# Designing an antibody Fv against LYR motif-containing protein 2

The binder covers a largely helical surface of LYR motif-containing protein 2 from flowering plants (Mesangiospermae), together with a loop and the chain's C-terminal end. All structures and binding outcomes here are computed predictions, not assay results.

Target: MVNALDLQSFILRARVLKLYRQALKIAHRAPPQARGELKQSIRQEMEKNSECKDKQKIRYLISEGLERIKQLDEMLDMQGH

Starting Fv: VH: DVQLQESGPSLVKPSQTLSLTCSVTGDSVSRNSWSWIRKFPGNRLEYMGYVAVFNFKAYNPSLKSRISITRDTSKNQYYLDLNSVTTEDTATYYCANFALLYWGQGTLVTVSA VL: DIVLTQSPATLSVTPGNSVSLSCRASQSIGSYLHWYQQKSHESPRLLIKAASTLVSGIPSRFSGSGSGTDFTLSINSVETEDFGMYFCQQTSNFNQTFGGGTKLEIK

The predicted pose of the binder on its target:
Amino acid sequence: MVNALDLQSFILRARVLKLYRQALKIAHRAPPQARGELKQSIRQEMEKNSECKDKQKIRYLISEGLERIKQLDEMLDMQGH
Amino acid sequence: DVQLQESGPSLVKPSQTLSLTCSVTGDSVSRNSWSWIRKFPGNRLEYMGYVAVFNFKAYNPSLKSRISITRDTSKNQYYLDLNSVTTEDTATYYCANFALLYWGQGTLVTVSA
Amino acid sequence: DIVLTQSPATLSVTPGNSVSLSCRASQSIGSYLHWYQQKSHESPRLLIKAASTLVSGIPSRFSGSGSGTDFTLSINSVETEDFGMYFCQQTSNFNQTFGGGTKLEIK
């Protein structure tokens, strides 16, 4: 039905979307005045990459996404949020 | 280990766009947040804005219609564009990380006819 | 905008004496206030973060205190290398601002 390459691509894309949803959850900690703009920036990047089928690019996005989530968390911590 | 270096013109004419580059070594431009700050004659500092992860941007409201901060991950650089400059934009411009722990040397930009 | 008012504008001190520099915020910023030193022809140097946390590598004669609207940078037994400009900066929102600075000079 679905070959191993198609299934792996589906699983990798689902991981990317999960990372973006995690980033949105962290962004909710931002002060009210900036929260909407921060979430919008994350959603725009998510939408740009949502149709990606390239496995190497998807793996890159997962690796970068983990580091970017860590930095977003640290940035908000530095501002007390 | 993190080093930042500003580059760009030292003289810009009024009404033109001031464009500066910050070259970053020892860290990834795509994985962190990066700032521009300027110091006017008379030693007054102004925080200009930053570009963060996920391409989030925050600008000083006094500059919001004229400023753009962008990055290029392939060159590991980020940029300042300040439109419609006047002599009041004469300052030393610094790039720095978001925490303002690592700073470039600063570059003096004079706006003069 | 959150306005930070530093006082005095200039502070003259004999080396060996202690000084305190004031930073007052126009509204409460919690503890999200940071102190910088800038000597002539140098980039600013972070001294104190989050009102009272000494940055690694900064001499222990520097200390910070305060919260809310009133903040103090203290230098115990000023050394000749300490003369220069001192700035406070707030990060309690995404529109970060600096104070006007205090010049520390030899008496």

Binder residues are marked HC (heavy chain) or LC (light chain), and unmarked residues are the target's. Numbering is sequential along each chain.

## Aspartate in place of HC Arg31

HC Arg31 lies against Glu64 and Glu67, forming a salt bridge with Glu64. Does this substitution give a better, worse or equivalent binder?

Result: A worse binder, by prediction. The aspartate pairs with Arg68 and still meets Glu67, but sits close to Glu64. Trading attraction for repulsion there probably outweighs the new salt bridge.

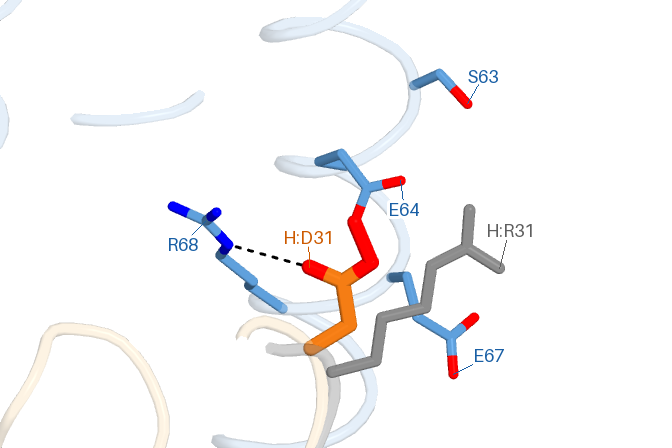
Aspartate (orange) in place of HC Arg31 (gray), with target Glu64, Glu67 and Arg68 in blue. In every panel, a dashed line is a polar contact in that particular model; only those that persist from model to model count as bonds in the text.

## Lysine in place of HC Arg31, phenylalanine in place of LC Tyr32, leucine in place of LC Phe94

HC Arg31 pairs with Glu64, LC Tyr32 meets Gln79 and Gly80, and LC Phe94 touches Pro31, Ala34, Leu76 and Gln79. Do these substitutions raise binding?

Result: They don't; predicted binding is flat, and the starting design remains the baseline. Lysine loses the salt bridge, leucine keeps only Ala34, and phenylalanine adds Met78. The effects may be small or may cancel.

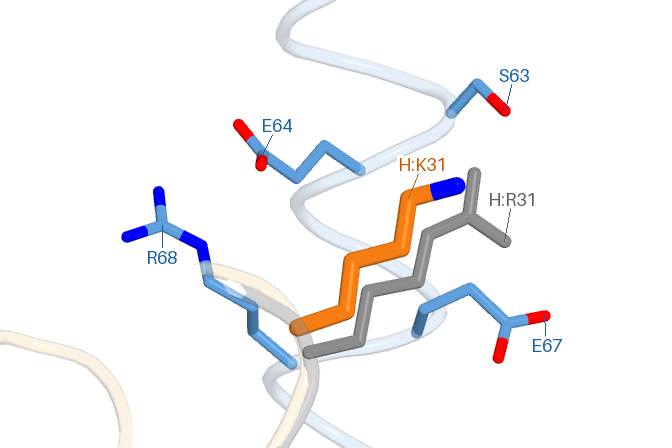
Lysine in place of HC Arg31, near Glu64 and Glu67.

## Asparagine in place of HC Ser33

HC Ser33 only grazes Met75. Does asparagine tend to improve or spoil binding?

Result: It tends to improve predicted binding, and this design becomes the baseline. The longer amide side chain brushes Gln71 as well as Met75, though such light contacts do not clearly explain the gain.

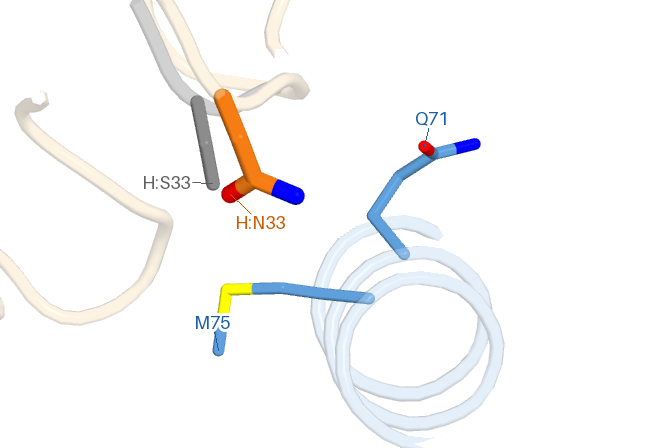
Asparagine in place of HC Ser33, beside Gln71 and Met75.

## Tyrosine in place of HC Phe54

HC Phe54 nestles among Tyr20, Ala23, Ile42, Arg68 and Leu72. Is the substitution favourable or unfavourable?

Result: Favourable in the prediction, and it is carried forward. The ring keeps those neighbours except Leu72. Its hydroxyl may suit the partly polar surroundings, but no new contact establishes that.

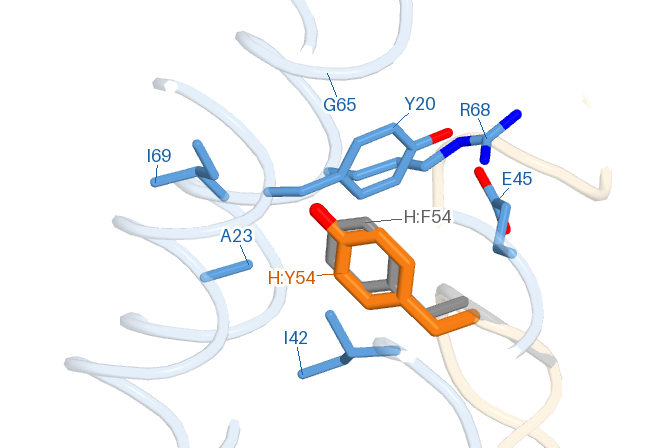
Tyrosine in place of HC Phe54, among Tyr20, Ile42, Glu45 and Arg68.

## Leucine in place of HC Tyr54, tyrosine in place of HC Phe56 and LC Phe94

HC Tyr54 occupies the pocket by Tyr20, HC Phe56 rests on Glu37 and Leu38, and LC Phe94 meets Pro31, Ala34 and Gln79. Does this design bind better?

Result: No, it is predicted to bind far worse. Leucine shifts toward Leu38 and Ser41, losing Tyr20, Ala23 and Arg68. HC Tyr56 meets only Ala34, and LC Tyr94 skims Gln79. Packing changes at every site, so none can be singled out.

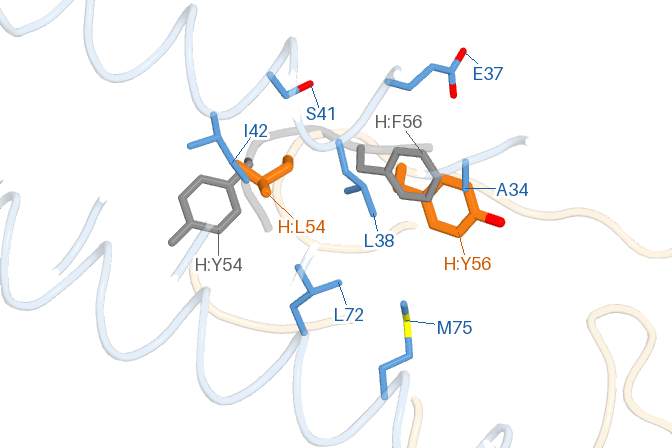
Leucine in place of HC Tyr54 and tyrosine in place of HC Phe56, near Ala34, Leu38 and Ser41.

## Tyrosine in place of LC Ser92

LC Ser92 makes only glancing contact with Gln79. Does tyrosine leave binding better or worse than the baseline?

Result: Neither; computed binding looks about equal, and the baseline stays. Tyrosine lies against Gly80, but their hydrogen bond joins backbone atoms and needs no aromatic ring.

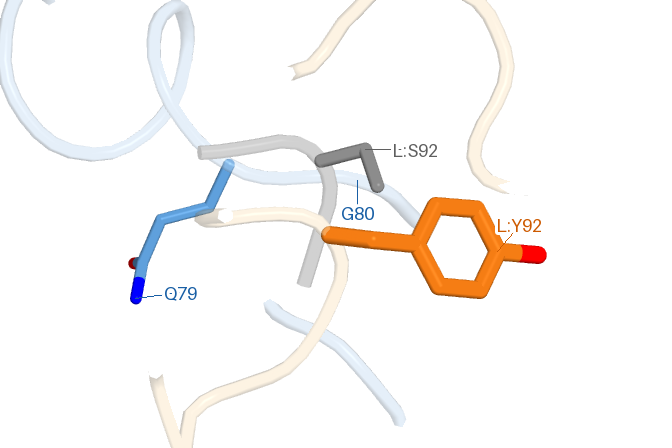
Tyrosine in place of LC Ser92, beside Gln79 and Gly80.

## Glutamate in place of HC Leu101, valine in place of LC Ile29, tyrosine in place of LC Ser92

HC Leu101 and LC Ile29 have no lasting contact with the target, while LC Ser92 grazes Gln79. Is this binder better, worse or equivalent?

Result: Better, as modelled, and all three substitutions join the baseline. The new residues hardly engage the target. Elsewhere, HC Tyr50 gains a hydrogen bond to Gln79, HC Tyr54 reaches Leu72, and LC His34 meets Met78. The benefit may be indirect, and no single substitution can be credited.

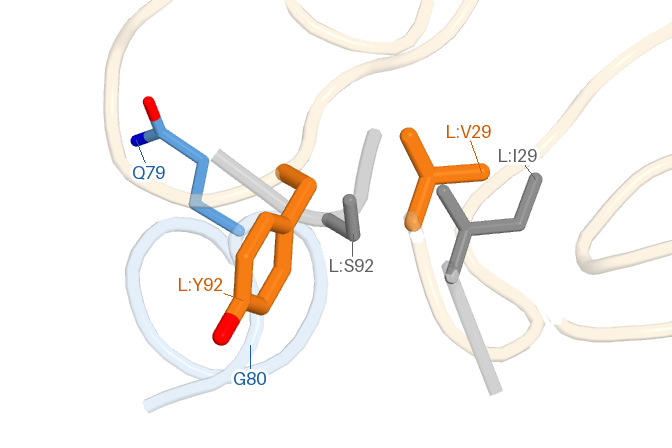
Tyrosine in place of LC Ser92 and valine in place of LC Ile29, with Gln79 and Gly80.

## Glycine in place of LC Phe94

LC Phe94 now touches Pro31, Ala34, Leu76, Gln79 and His81, with a backbone hydrogen bond to Gln79. Does glycine raise binding?

Result: It doesn't; predicted binding is flat, so phenylalanine stays. Glycine merely brushes Gln79. The contacts do not explain why losing so much packing costs so little.

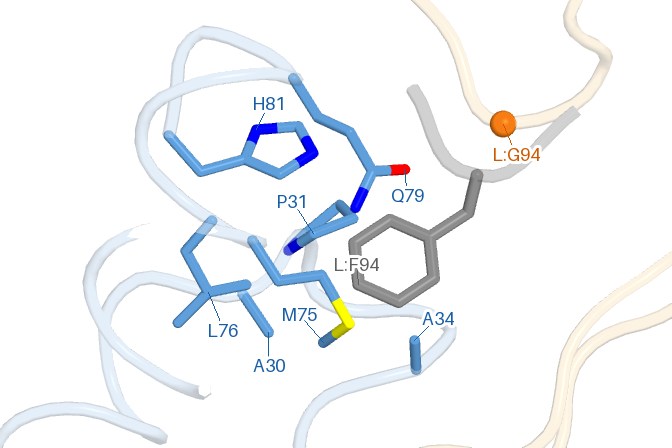
Glycine in place of LC Phe94, near Pro31, Ala34, Leu76 and Gln79.

## Tryptophan in place of HC Phe56

HC Phe56 rests on Glu37 and Leu38. Does tryptophan tend to improve or spoil binding?

Result: It tends to spoil predicted binding. The larger ring keeps Leu38 and trades Glu37 for Leu72, Met75 and Leu76. Meanwhile HC Tyr50 loses its bond to Gln79, and LC His34 and LC Thr91 lose their packing against Met78. The added bulk may unsettle the surrounding fit.

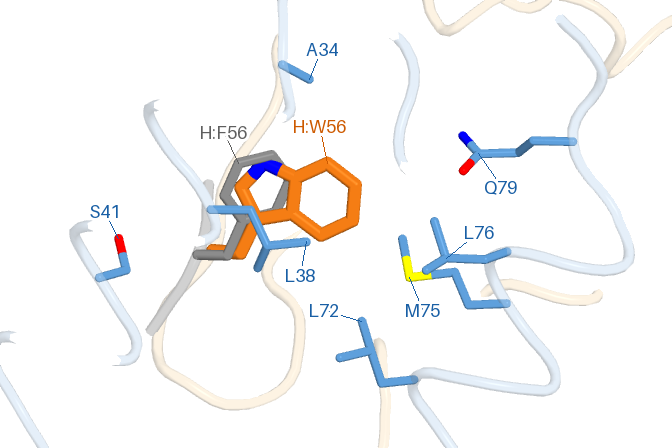
Tryptophan in place of HC Phe56, among Leu38, Leu72, Met75 and Leu76.

## Serine in place of HC Asn33 and HC Ala99, phenylalanine in place of HC Tyr54

In this baseline, HC Asn33 hydrogen-bonds to the Gln71 backbone and touches Met75, the neighbours of HC Tyr54 include Glu45, and HC Ala99 meets Met78. Is the combination favourable or unfavourable?

Result: Strongly unfavourable, by prediction. HC Ser33 loses the hydrogen bond and HC Phe54 loses Glu45, while HC Ser99 keeps Met78. Undoing two earlier gains is the likely cause, though the shares are not separated here.

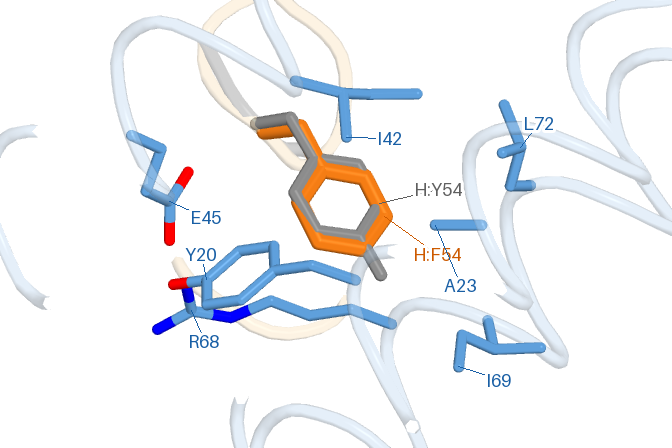
Phenylalanine in place of HC Tyr54, near Tyr20, Glu45 and Arg68.

## Lysine in place of HC Tyr50

HC Tyr50 leans on Met75 and hydrogen-bonds to Gln79. Does lysine make binding stronger?

Result: No, predicted binding is far worse. Lysine scarcely reaches either partner, and HC Ser30 and HC Arg31 lose hydrogen bonds, although HC Lys64 gains a salt bridge with Glu37. A flexible, charged chain seems a poor substitute for a ring against methionine.

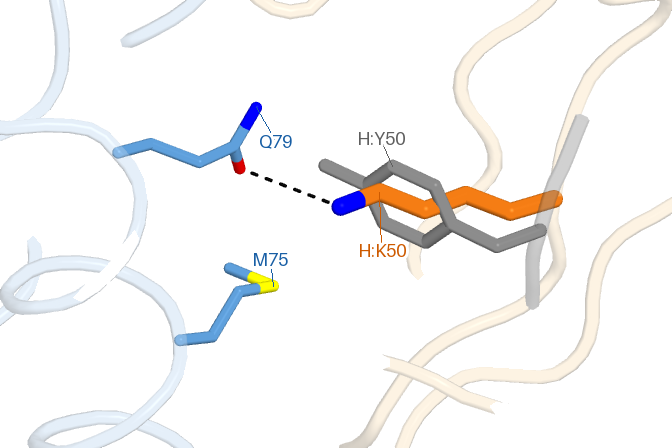
Lysine in place of HC Tyr50, beside Met75 and Gln79.

## Lysine in place of HC Arg31, serine in place of HC Asn33, tyrosine in place of HC Phe98

HC Arg31 bonds to Ser63 and Glu64, HC Asn33 holds the Gln71 backbone and meets Met75, and HC Phe98 covers Met75, Met78 and Gln79. Is binding better or worse than the baseline?

Result: Far worse, as computed. Lysine loses both bonds, and serine bonds to Gln71 but leaves Met75. Tyrosine gains a hydrogen bond to Gln79 while HC Tyr50 loses its own. Since asparagine alone outperforms serine in an earlier design, that reversal probably contributes.

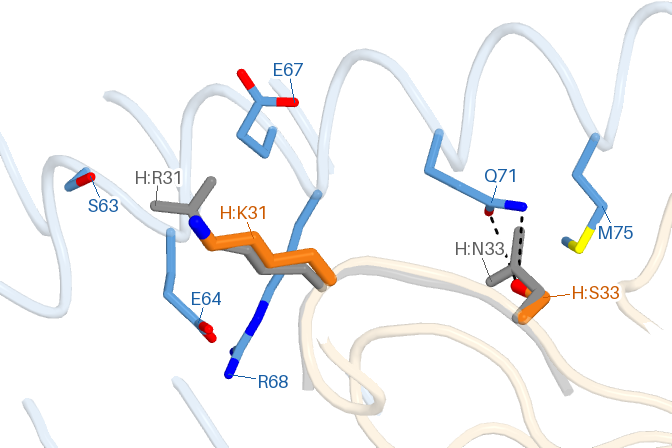
Lysine in place of HC Arg31 and serine in place of HC Asn33, with Ser63, Glu64, Gln71 and Met75.

## Isoleucine in place of HC Ser30, methionine in place of HC Phe56, aspartate in place of LC His34

HC Ser30 hydrogen-bonds to Glu64 and Arg68, HC Phe56 meets Glu37 and Leu38, and LC His34 touches Met78. Is this a better, worse or equivalent binder?

Result: A far worse binder in the prediction. Isoleucine makes neither hydrogen bond, methionine trades Glu37 for Met75, and aspartate loses hold of Met78. Any of these could contribute.

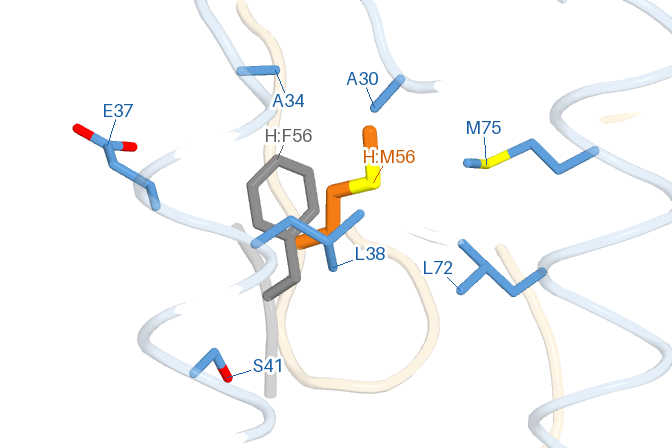
Methionine in place of HC Phe56, near Glu37, Leu38 and Met75.

## Methionine in place of HC Tyr54

HC Tyr54 contacts Tyr20, Ala23, Ile42, Glu45, Arg68 and Leu72. Does methionine raise binding?

Result: It doesn't; it sharply lowers predicted binding. Methionine keeps only Ile42 and adds a backbone hydrogen bond to Ser41. A flexible hydrophobic chain apparently cannot fill this pocket as the ring does.

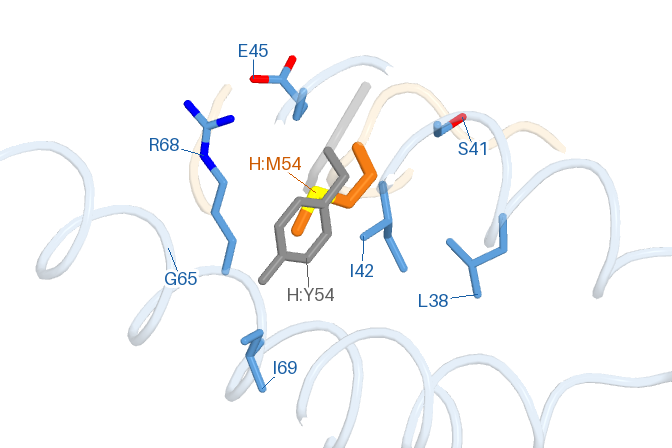
Methionine in place of HC Tyr54, near Ser41, Ile42 and Glu45.

## Phenylalanine in place of HC Tyr54

HC Tyr54 sits in the same pocket, bordered by Tyr20, Glu45 and Arg68. Does removing only its hydroxyl tend to improve or spoil binding?

Result: It tends to spoil predicted binding, by a wide margin. Phenylalanine keeps every neighbour except Glu45, while HC Tyr50 and LC Asn93 lose hydrogen bonds to Gln79. The hydroxyl may help seat the binder by reaching Glu45.

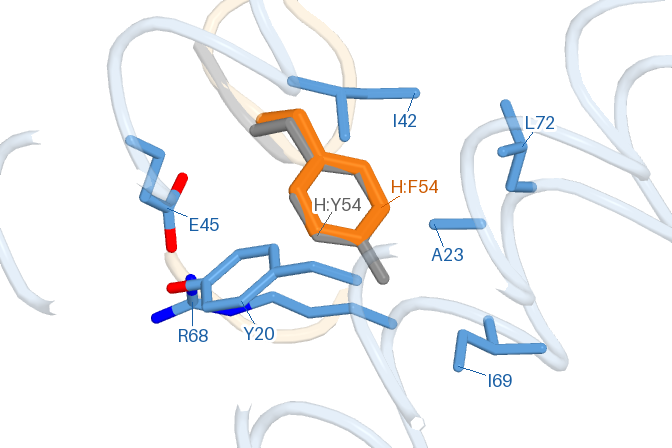
Phenylalanine in place of HC Tyr54, among Tyr20, Ile42, Glu45 and Leu72.

## The final design

The best design, predicted to bind far better than the start, carries asparagine in place of HC Ser33, tyrosine in place of HC Phe54, glutamate in place of HC Leu101, valine in place of LC Ile29 and tyrosine in place of LC Ser92.

Final Fv: VH: DVQLQESGPSLVKPSQTLSLTCSVTGDSVSRNNWSWIRKFPGNRLEYMGYVAVYNFKAYNPSLKSRISITRDTSKNQYYLDLNSVTTEDTATYYCANFALEYWGQGTLVTVSA VL: DIVLTQSPATLSVTPGNSVSLSCRASQSVGSYLHWYQQKSHESPRLLIKAASTLVSGIPSRFSGSGSGTDFTLSINSVETEDFGMYFCQQTYNFNQTFGGGTKLEIK

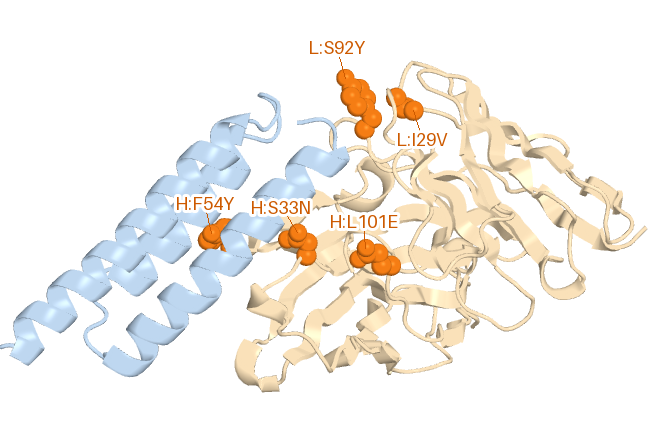
The final complex, with the target pale blue, the binder pale orange and the changed side chains as orange spheres.

## What this target wants

The predictions most clearly favour tyrosine at HC 54, combining a ring for the pocket around Tyr20 and Ile42 with a polar tip. They also favour asparagine at HC 33 beside Gln71, tyrosine at HC 50 against Met75 and Gln79, phenylalanine at HC 56 over Leu38, and arginine at HC 31 facing Glu64. HC Ser30 adds hydrogen bonds, and HC Phe98, HC Ala99 and LC His34 surround Met78, though none of these is tested alone. LC 92 and LC 94 appear tolerant of very different side chains.

The predictions argue against an acid at HC 31, lysine at HC 50, tryptophan at HC 56, and losing either the ring or the hydroxyl at HC 54.